How do you grip a surface that mixes greasy side chains, exposed backbone and scattered charges? Nonpolar patches need close cover, while any polar group that gets buried needs a partner to replace the water it loses. That is the problem posed by this site on a biotin carboxylase N-terminal domain-containing protein from Coxiellaceae, and our binder is a nanobody.

Target sequence: MFQKLLIANRGEIACRIIKTAKKYGIKTVAVYSSIDQESRHVKLADESFFIGSPPPAKSYLNREKIIDVALEAKVQAIHPGYGFLAEDAKFASLCQQKKMIFIGPPSGY

Starting nanobody: QVQLQESGGGLVQAGGSLRLSCAASGTIYSINVMGWYRQAPGKEREFVATISNTGIINYADSVKGRFTISRDNAKNTVYLQMNSLKPEDTAVYYCAVFGLLSYRDAEIHLYWGQGTQVTVSS

Every structure and outcome here comes from computer prediction, not from experiment. Residues are numbered sequentially along each chain, without an antibody numbering scheme. Each swap alters the binder and is judged against the parent sequence, the best design up to that point.

## Trial 1: N53D

Predicted affinity for the N53D variant stays about the same. In CDR2, N53 only grazes target P106, and aspartate finds no steady partner. The new charge probably stays in water, and the swap is not kept.

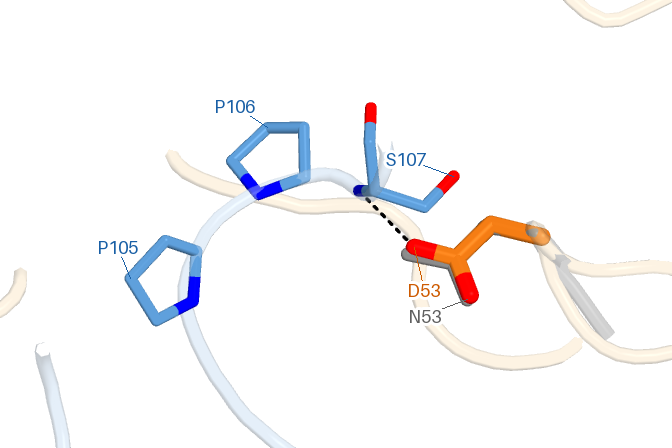
N53D near target P105, P106 and S107, with the old side chain gray, the new one orange and target residues blue. Each close-up shows one of several predicted models, with close polar atoms joined by dashes; only those that persist from model to model count as bonds in the text.

## Trial 2: S52Y

Once S52Y is introduced, the predicted interaction weakens. Both side chains touch target I101, but with tyrosine, the CDR2 neighbor I56 loses target M100 and I101. The ring may crowd its neighbor out, so serine stays.

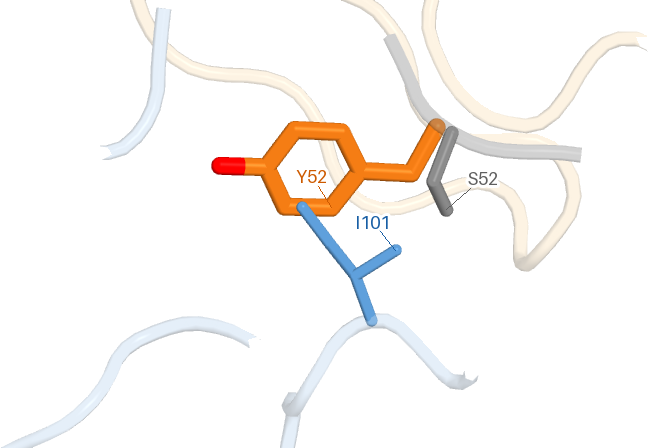
S52Y beside target I101.

## Trial 3: F98L and I108L

The F98L/I108L variant is predicted to outperform the parent sequence. Both positions lie in CDR3. Leucine 98 keeps target M1 and F2 while releasing I26 and I103. Leucine 108 still meets target A21, Y24 and H79, gives up T20, and gains a backbone hydrogen bond to Y24.

Binder V33 and T50 also gain contacts with the target's N-terminus, although D105 loses its salt bridge to target R16. The leucines may simply seat better, but this trial cannot divide the credit. Both are carried forward.

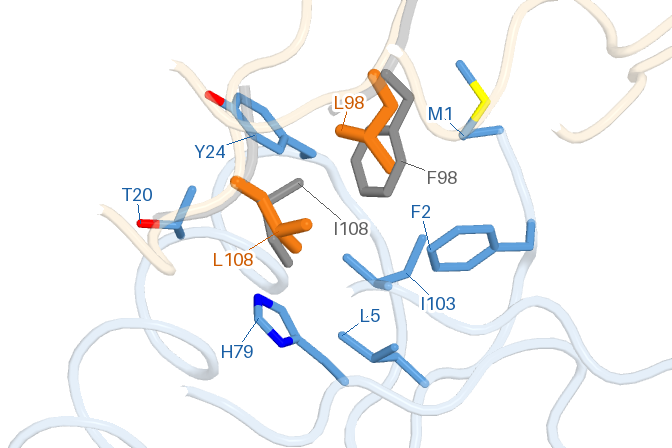
F98L and I108L among target M1, F2, T20, Y24, H79 and I103.

## Trial 4: A106G

Predicted affinity goes up with A106G. Removing this CDR3 methyl group sacrifices contact with target I13 and G81 but preserves the backbone hydrogen bond to H79. Nearby, binder Y103 regains a hydrogen bond to the backbone of target G83, and binder R104 bonds to target R16 through its own backbone. Glycine's small size and flexibility plausibly let the loop settle, and it joins the parent sequence.

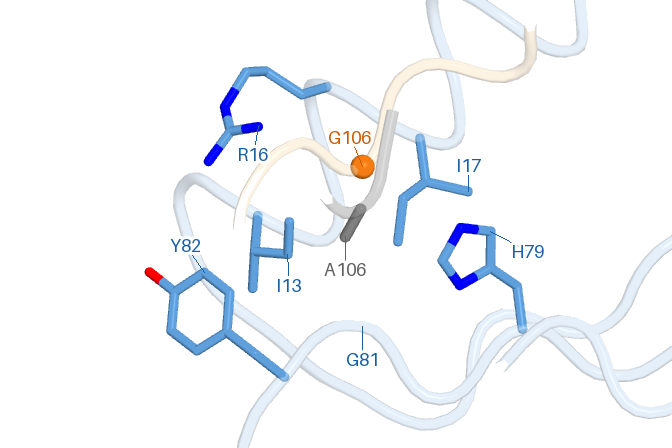
A106G near target I13, H79 and G81.

## Trial 5: D105S

With D105S, the modelled interaction strengthens. Aspartate opposite target R16 looks attractive, but by now this CDR3 residue hardly reaches it. Serine makes a backbone hydrogen bond to R16, and binder E107 comes to rest against the same arginine. A carboxylate without a salt bridge may cost more to desolvate than it returns. D105S is carried forward.

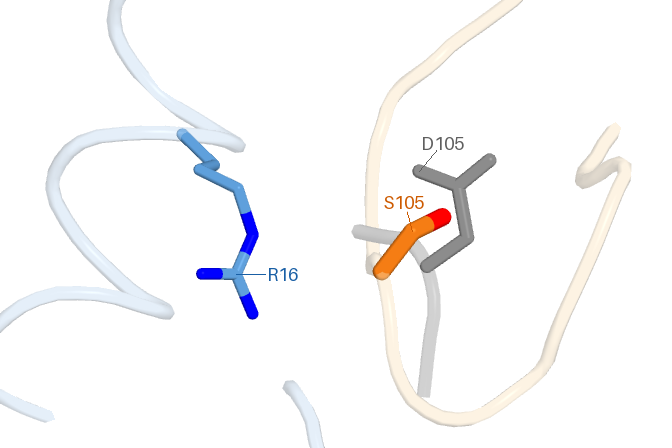
D105S beside target R16.

## Trial 6: I56N

The I56N variant performs worse than the parent sequence in the prediction. Isoleucine in CDR2 covers target Q96, K99, M100 and I101. Asparagine keeps I101 and bonds to the M100 backbone, but binder T54 loses a hydrogen bond to target Q96. The new bond apparently cannot replace broad nonpolar cover, so isoleucine stays.

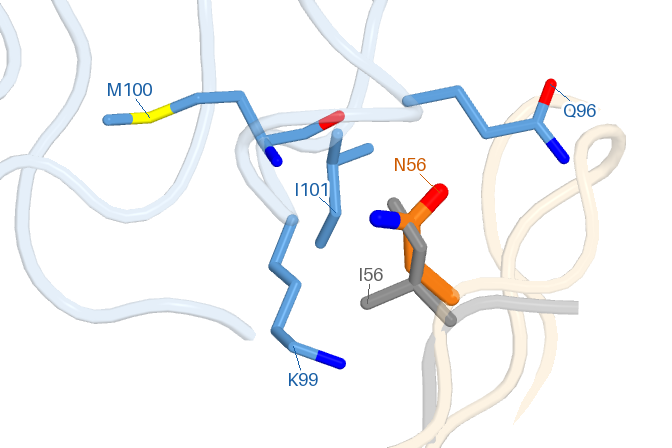
I56N against target Q96, K99, M100 and I101.

## Trial 7: L98K

Predicted affinity for the L98K variant drops sharply. Leucine lies against target M1 and F2, whereas lysine yields no reliable model of the complex. Burying a charge among those greasy side chains is the likely difficulty, and the swap is dropped.

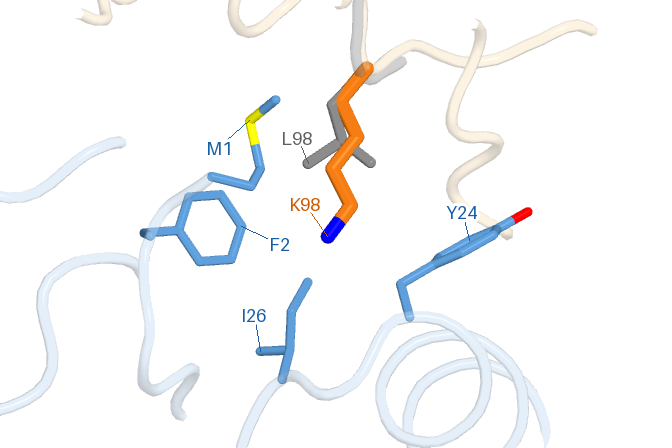
L98K, overlaid on the parent sequence's pose, near target M1, F2, Y24 and I26.

## Trial 8: N32W

Once N32W is introduced, the computed interaction weakens greatly. In CDR1, asparagine touches target I103, and tryptophan adds G104. Yet binder L100 loses target I103, and binder Y103 loses target E87, hydrogen bond included. The bulky ring seems to displace CDR3, so asparagine remains.

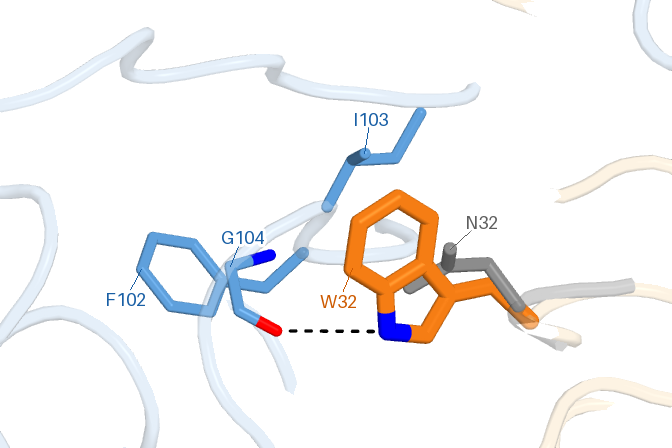
N32W beside target F102, I103 and G104.

## Trial 9: V33W and Y103R

The V33W/Y103R variant is expected to bind less well than the parent sequence. Tryptophan in CDR1 keeps target M1 and F2 but loses I101. In CDR3, tyrosine touches target Y82, A86, E87 and P105 and hydrogen bonds to E87 and the G83 backbone; arginine offers only a salt bridge to E87. Either swap could be responsible, and neither is kept.

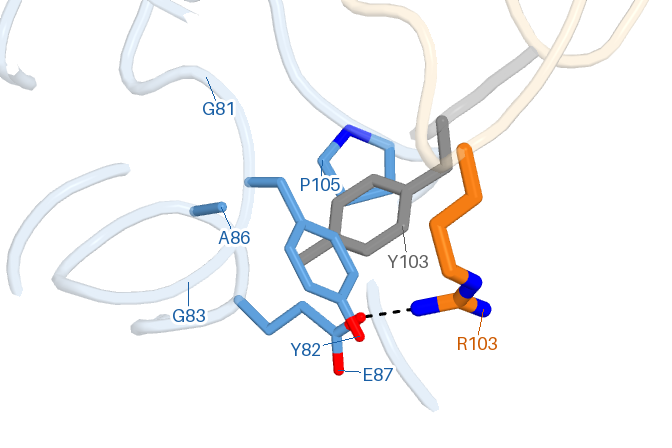
Y103R among target Y82, G83, A86, E87 and P105.

## Trial 10: R104K

Predicted affinity is essentially unchanged by R104K. Both residues at this CDR3 position lean on target Y82 and use their backbone to bond to R16. Arginine's particular tip seems unnecessary, but with nothing gained, it stays.

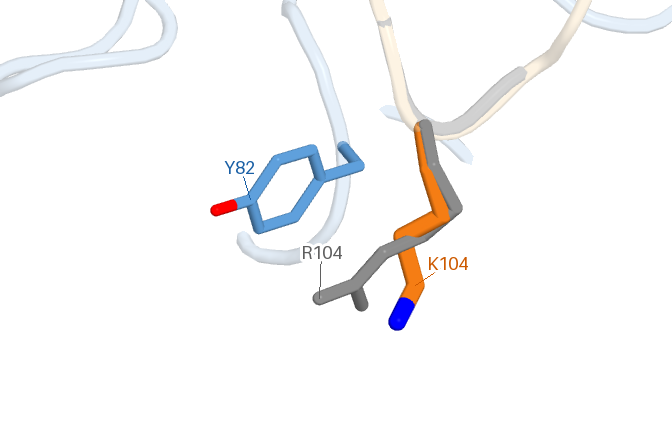
R104K beside target Y82.

## Trial 11: Y29W and V33F

With Y29W and V33F together in CDR1, the predicted interaction weakens. Tryptophan adds target G104 to the P105 and P106 that tyrosine covers, and phenylalanine keeps valine's partners, M1, F2 and I101. However, binder T50 and L98 both lose target M1. Crowding there is plausible, though the swaps are not separated. Both are discarded.

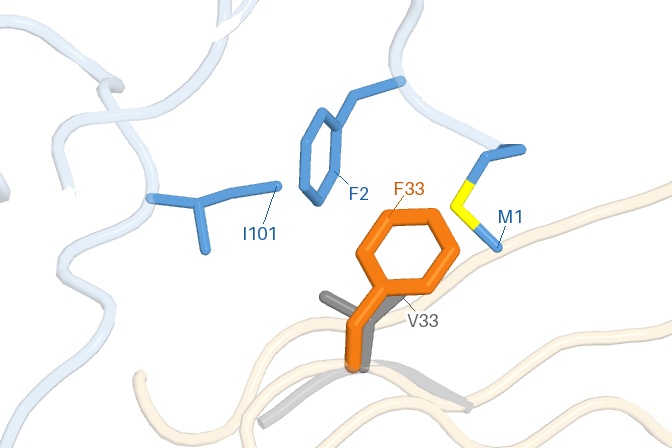
V33F against target M1, F2 and I101.

## Trial 12: E107T and L108Q

The E107T/L108Q variant is predicted to fare far worse than the parent sequence. In CDR3, E107 rests on target R16 and T20, while L108 nestles against A21, Y24 and H79. The variant has no dependable pose. Polar glutamine in a largely nonpolar niche is one suspect, but threonine may contribute, and neither is kept.

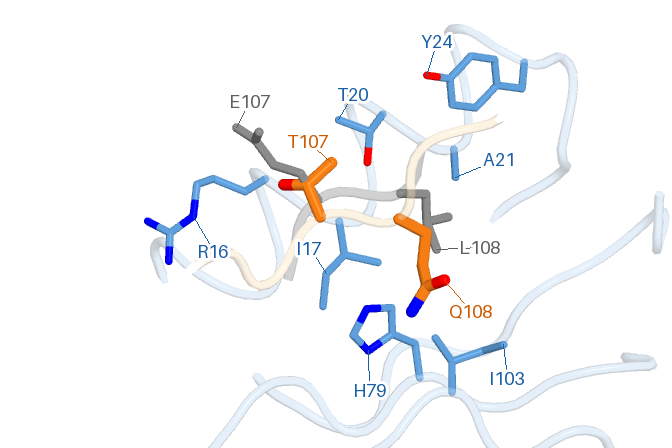
E107T and L108Q, overlaid on the parent sequence's pose, near target R16, T20, A21, Y24 and H79.

## Trial 13: R104L

Predicted affinity for the R104L variant holds roughly level. Leucine retains both the contact with target Y82 and the backbone bond to R16, so positive charge appears dispensable here. The parent sequence is unchanged.

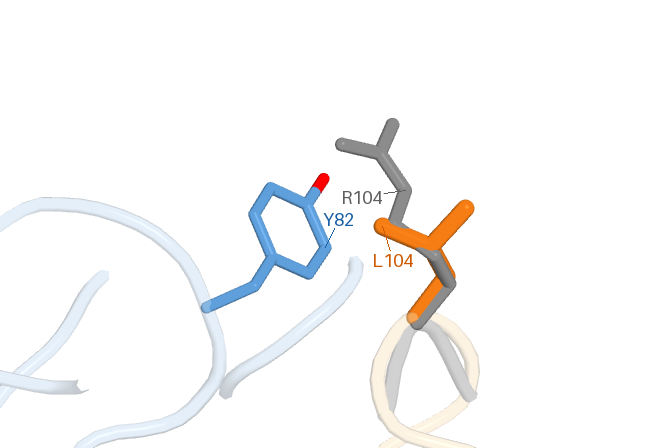
R104L beside target Y82.

## Trial 14: T50W and L98W

Once T50W and L98W are introduced, the modelled interaction becomes much weaker. Tryptophan 50, in CDR2, adds target I101 to M1, and tryptophan 98 reaches beyond M1 and F2 to Y24 and I26. Meanwhile, binder V33 loses target M1, and T54 loses a hydrogen bond to target Q96. Together the rings probably overfill the space around M1, and the pair is dropped.

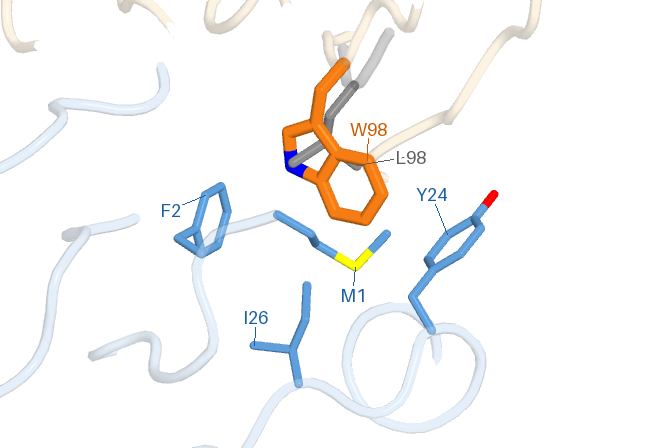
L98W among target M1, F2, Y24 and I26.

## Trial 15: S30T and L98S

In the prediction, the S30T/L98S variant falls far below the parent sequence. In CDR1, threonine gives up serine's contact with target P106 and merely brushes G104. Serine 98 holds target M1 but not F2, and binder L108 loses target Y24. An underfilled hydrophobic patch could explain this, though S30T may share the blame. Neither is kept.

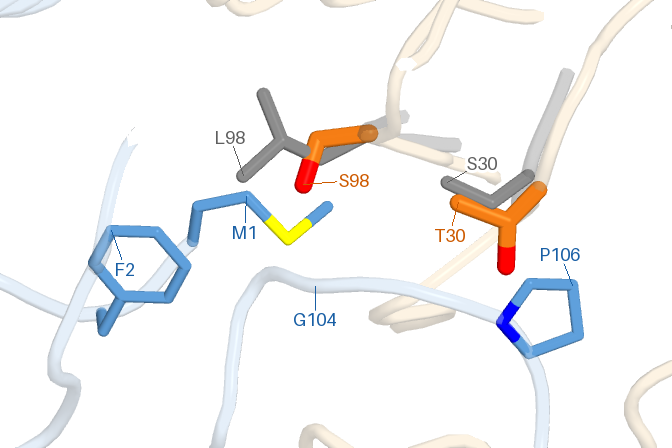
L98S and S30T with target M1, F2, G104 and P106.

## Trial 16: R104H

Predicted affinity stays about the same with R104H. Histidine also touches target Y82 and keeps the backbone bond to R16. Such tolerance makes sense if the main chain does most of the work. Arginine is retained.

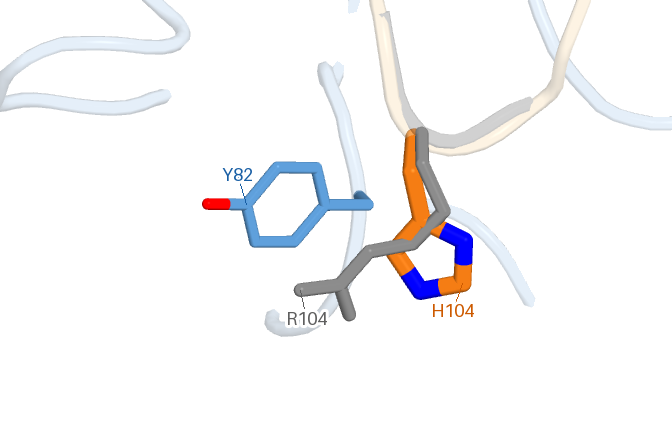
R104H beside target Y82.

## Trial 17: L98F

When L98F restores the starting residue, the computed interaction weakens. Phenylalanine adds target Y24 and I26 to M1 and F2, but binder L108 loses its side-chain contact with target Y24, and E107 loses target R16. The ring may compete with L108 for room. This single swap supports leucine at 98 in the present background, and it stays.

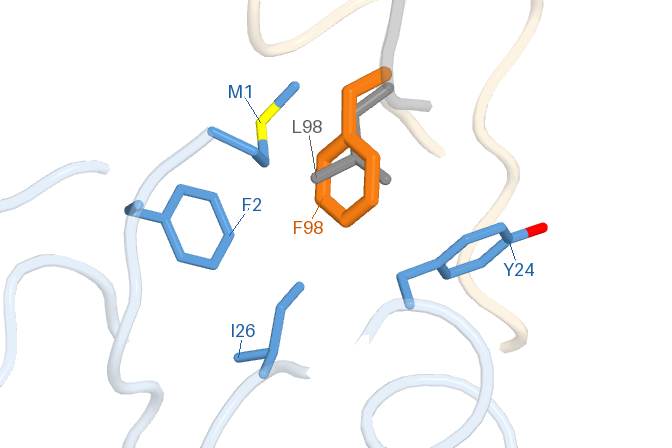
L98F among target M1, F2, Y24 and I26.

## Trial 18: N32L and I56N

The N32L/I56N variant is predicted to bind far less well than the parent sequence. The pose shifts: leucine 32 meets target I101 as well as I103, asparagine 56 trades isoleucine's broad cover for a bond to the K99 backbone, and binder Y29 loses target P105. I56N was already unfavorable alone; the larger drop suggests that N32L adds harm, at least in this pairing. Both are dropped.

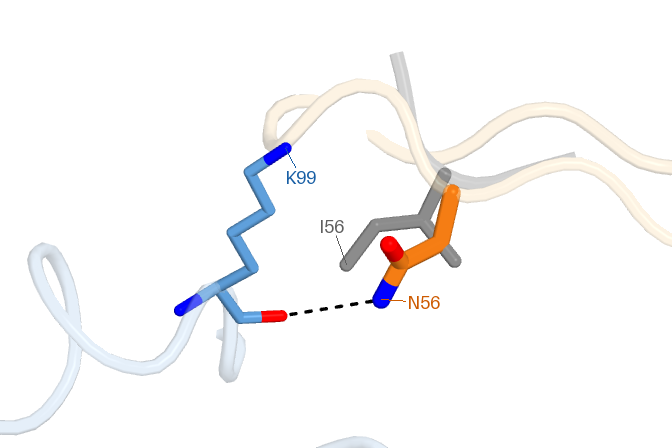
I56N near target K99, with the old binder overlaid on the new pose.

## Trial 19: L108N

Predicted affinity for the L108N variant goes down steeply. Asparagine hydrogen bonds to target H79 but loses leucine's nonpolar contacts with A21, Y24 and H79, along with the backbone bonds to T20 and Y24. This niche appears to need hydrophobic filling, consistent with the glutamine variant in trial 12. Leucine stays.

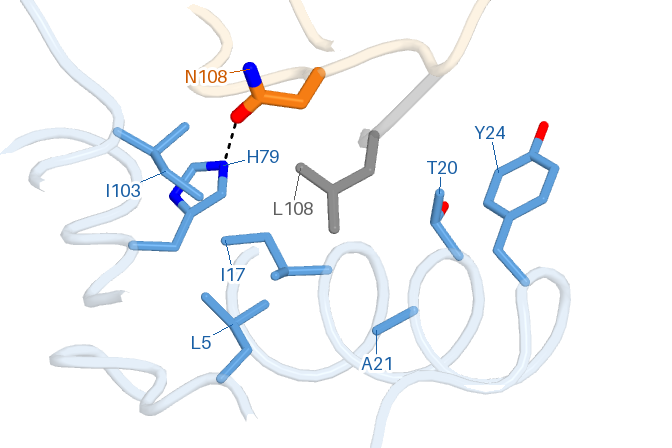
L108N among target T20, A21, Y24 and H79.

## What this target wants

The best design carries F98L, D105S, A106G and I108L, all in CDR3. It has a confidently modelled interface and is predicted to bind far better than the starting nanobody.

Final nanobody: QVQLQESGGGLVQAGGSLRLSCAASGTIYSINVMGWYRQAPGKEREFVATISNTGIINYADSVKGRFTISRDNAKNTVYLQMNSLKPEDTAVYYCAVLGLLSYRSGELHLYWGQGTQVTVSS

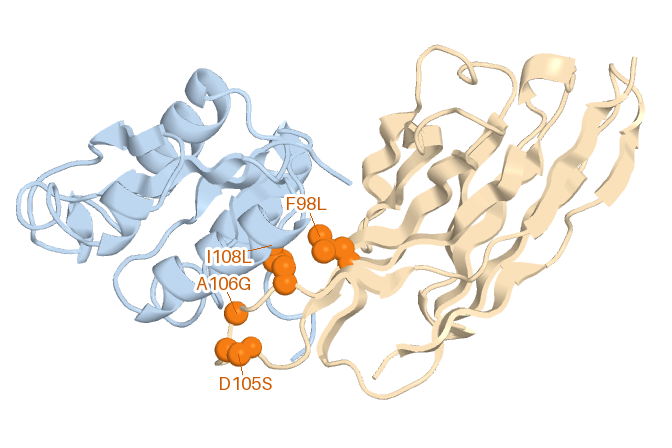
The final complex, with the target pale blue, the binder pale orange and the changed side chains as orange spheres.

The predictions favor medium-sized aliphatic side chains at the hydrophobic contacts: binder L98 against target M1 and F2, L108 against target A21, Y24 and H79, and I56 over target K99 to I101. They favor small residues at binder 105 and 106, where serine and glycine present backbone to target R16 and H79. Binder 104 accepts varied side chains, and 53 tolerates aspartate.

Binder Y103 contacts target Y82, G83 and E87, and V33 contacts target M1, F2 and I101. Both seem worth keeping, though they were only replaced in paired swaps.

The models disfavor bulky rings at binder 32, 52 and 98, and polar replacements at 56, 98 and 108. Above all, they favor side chains that leave their neighbors seated, since a new contact often comes at the price of established ones.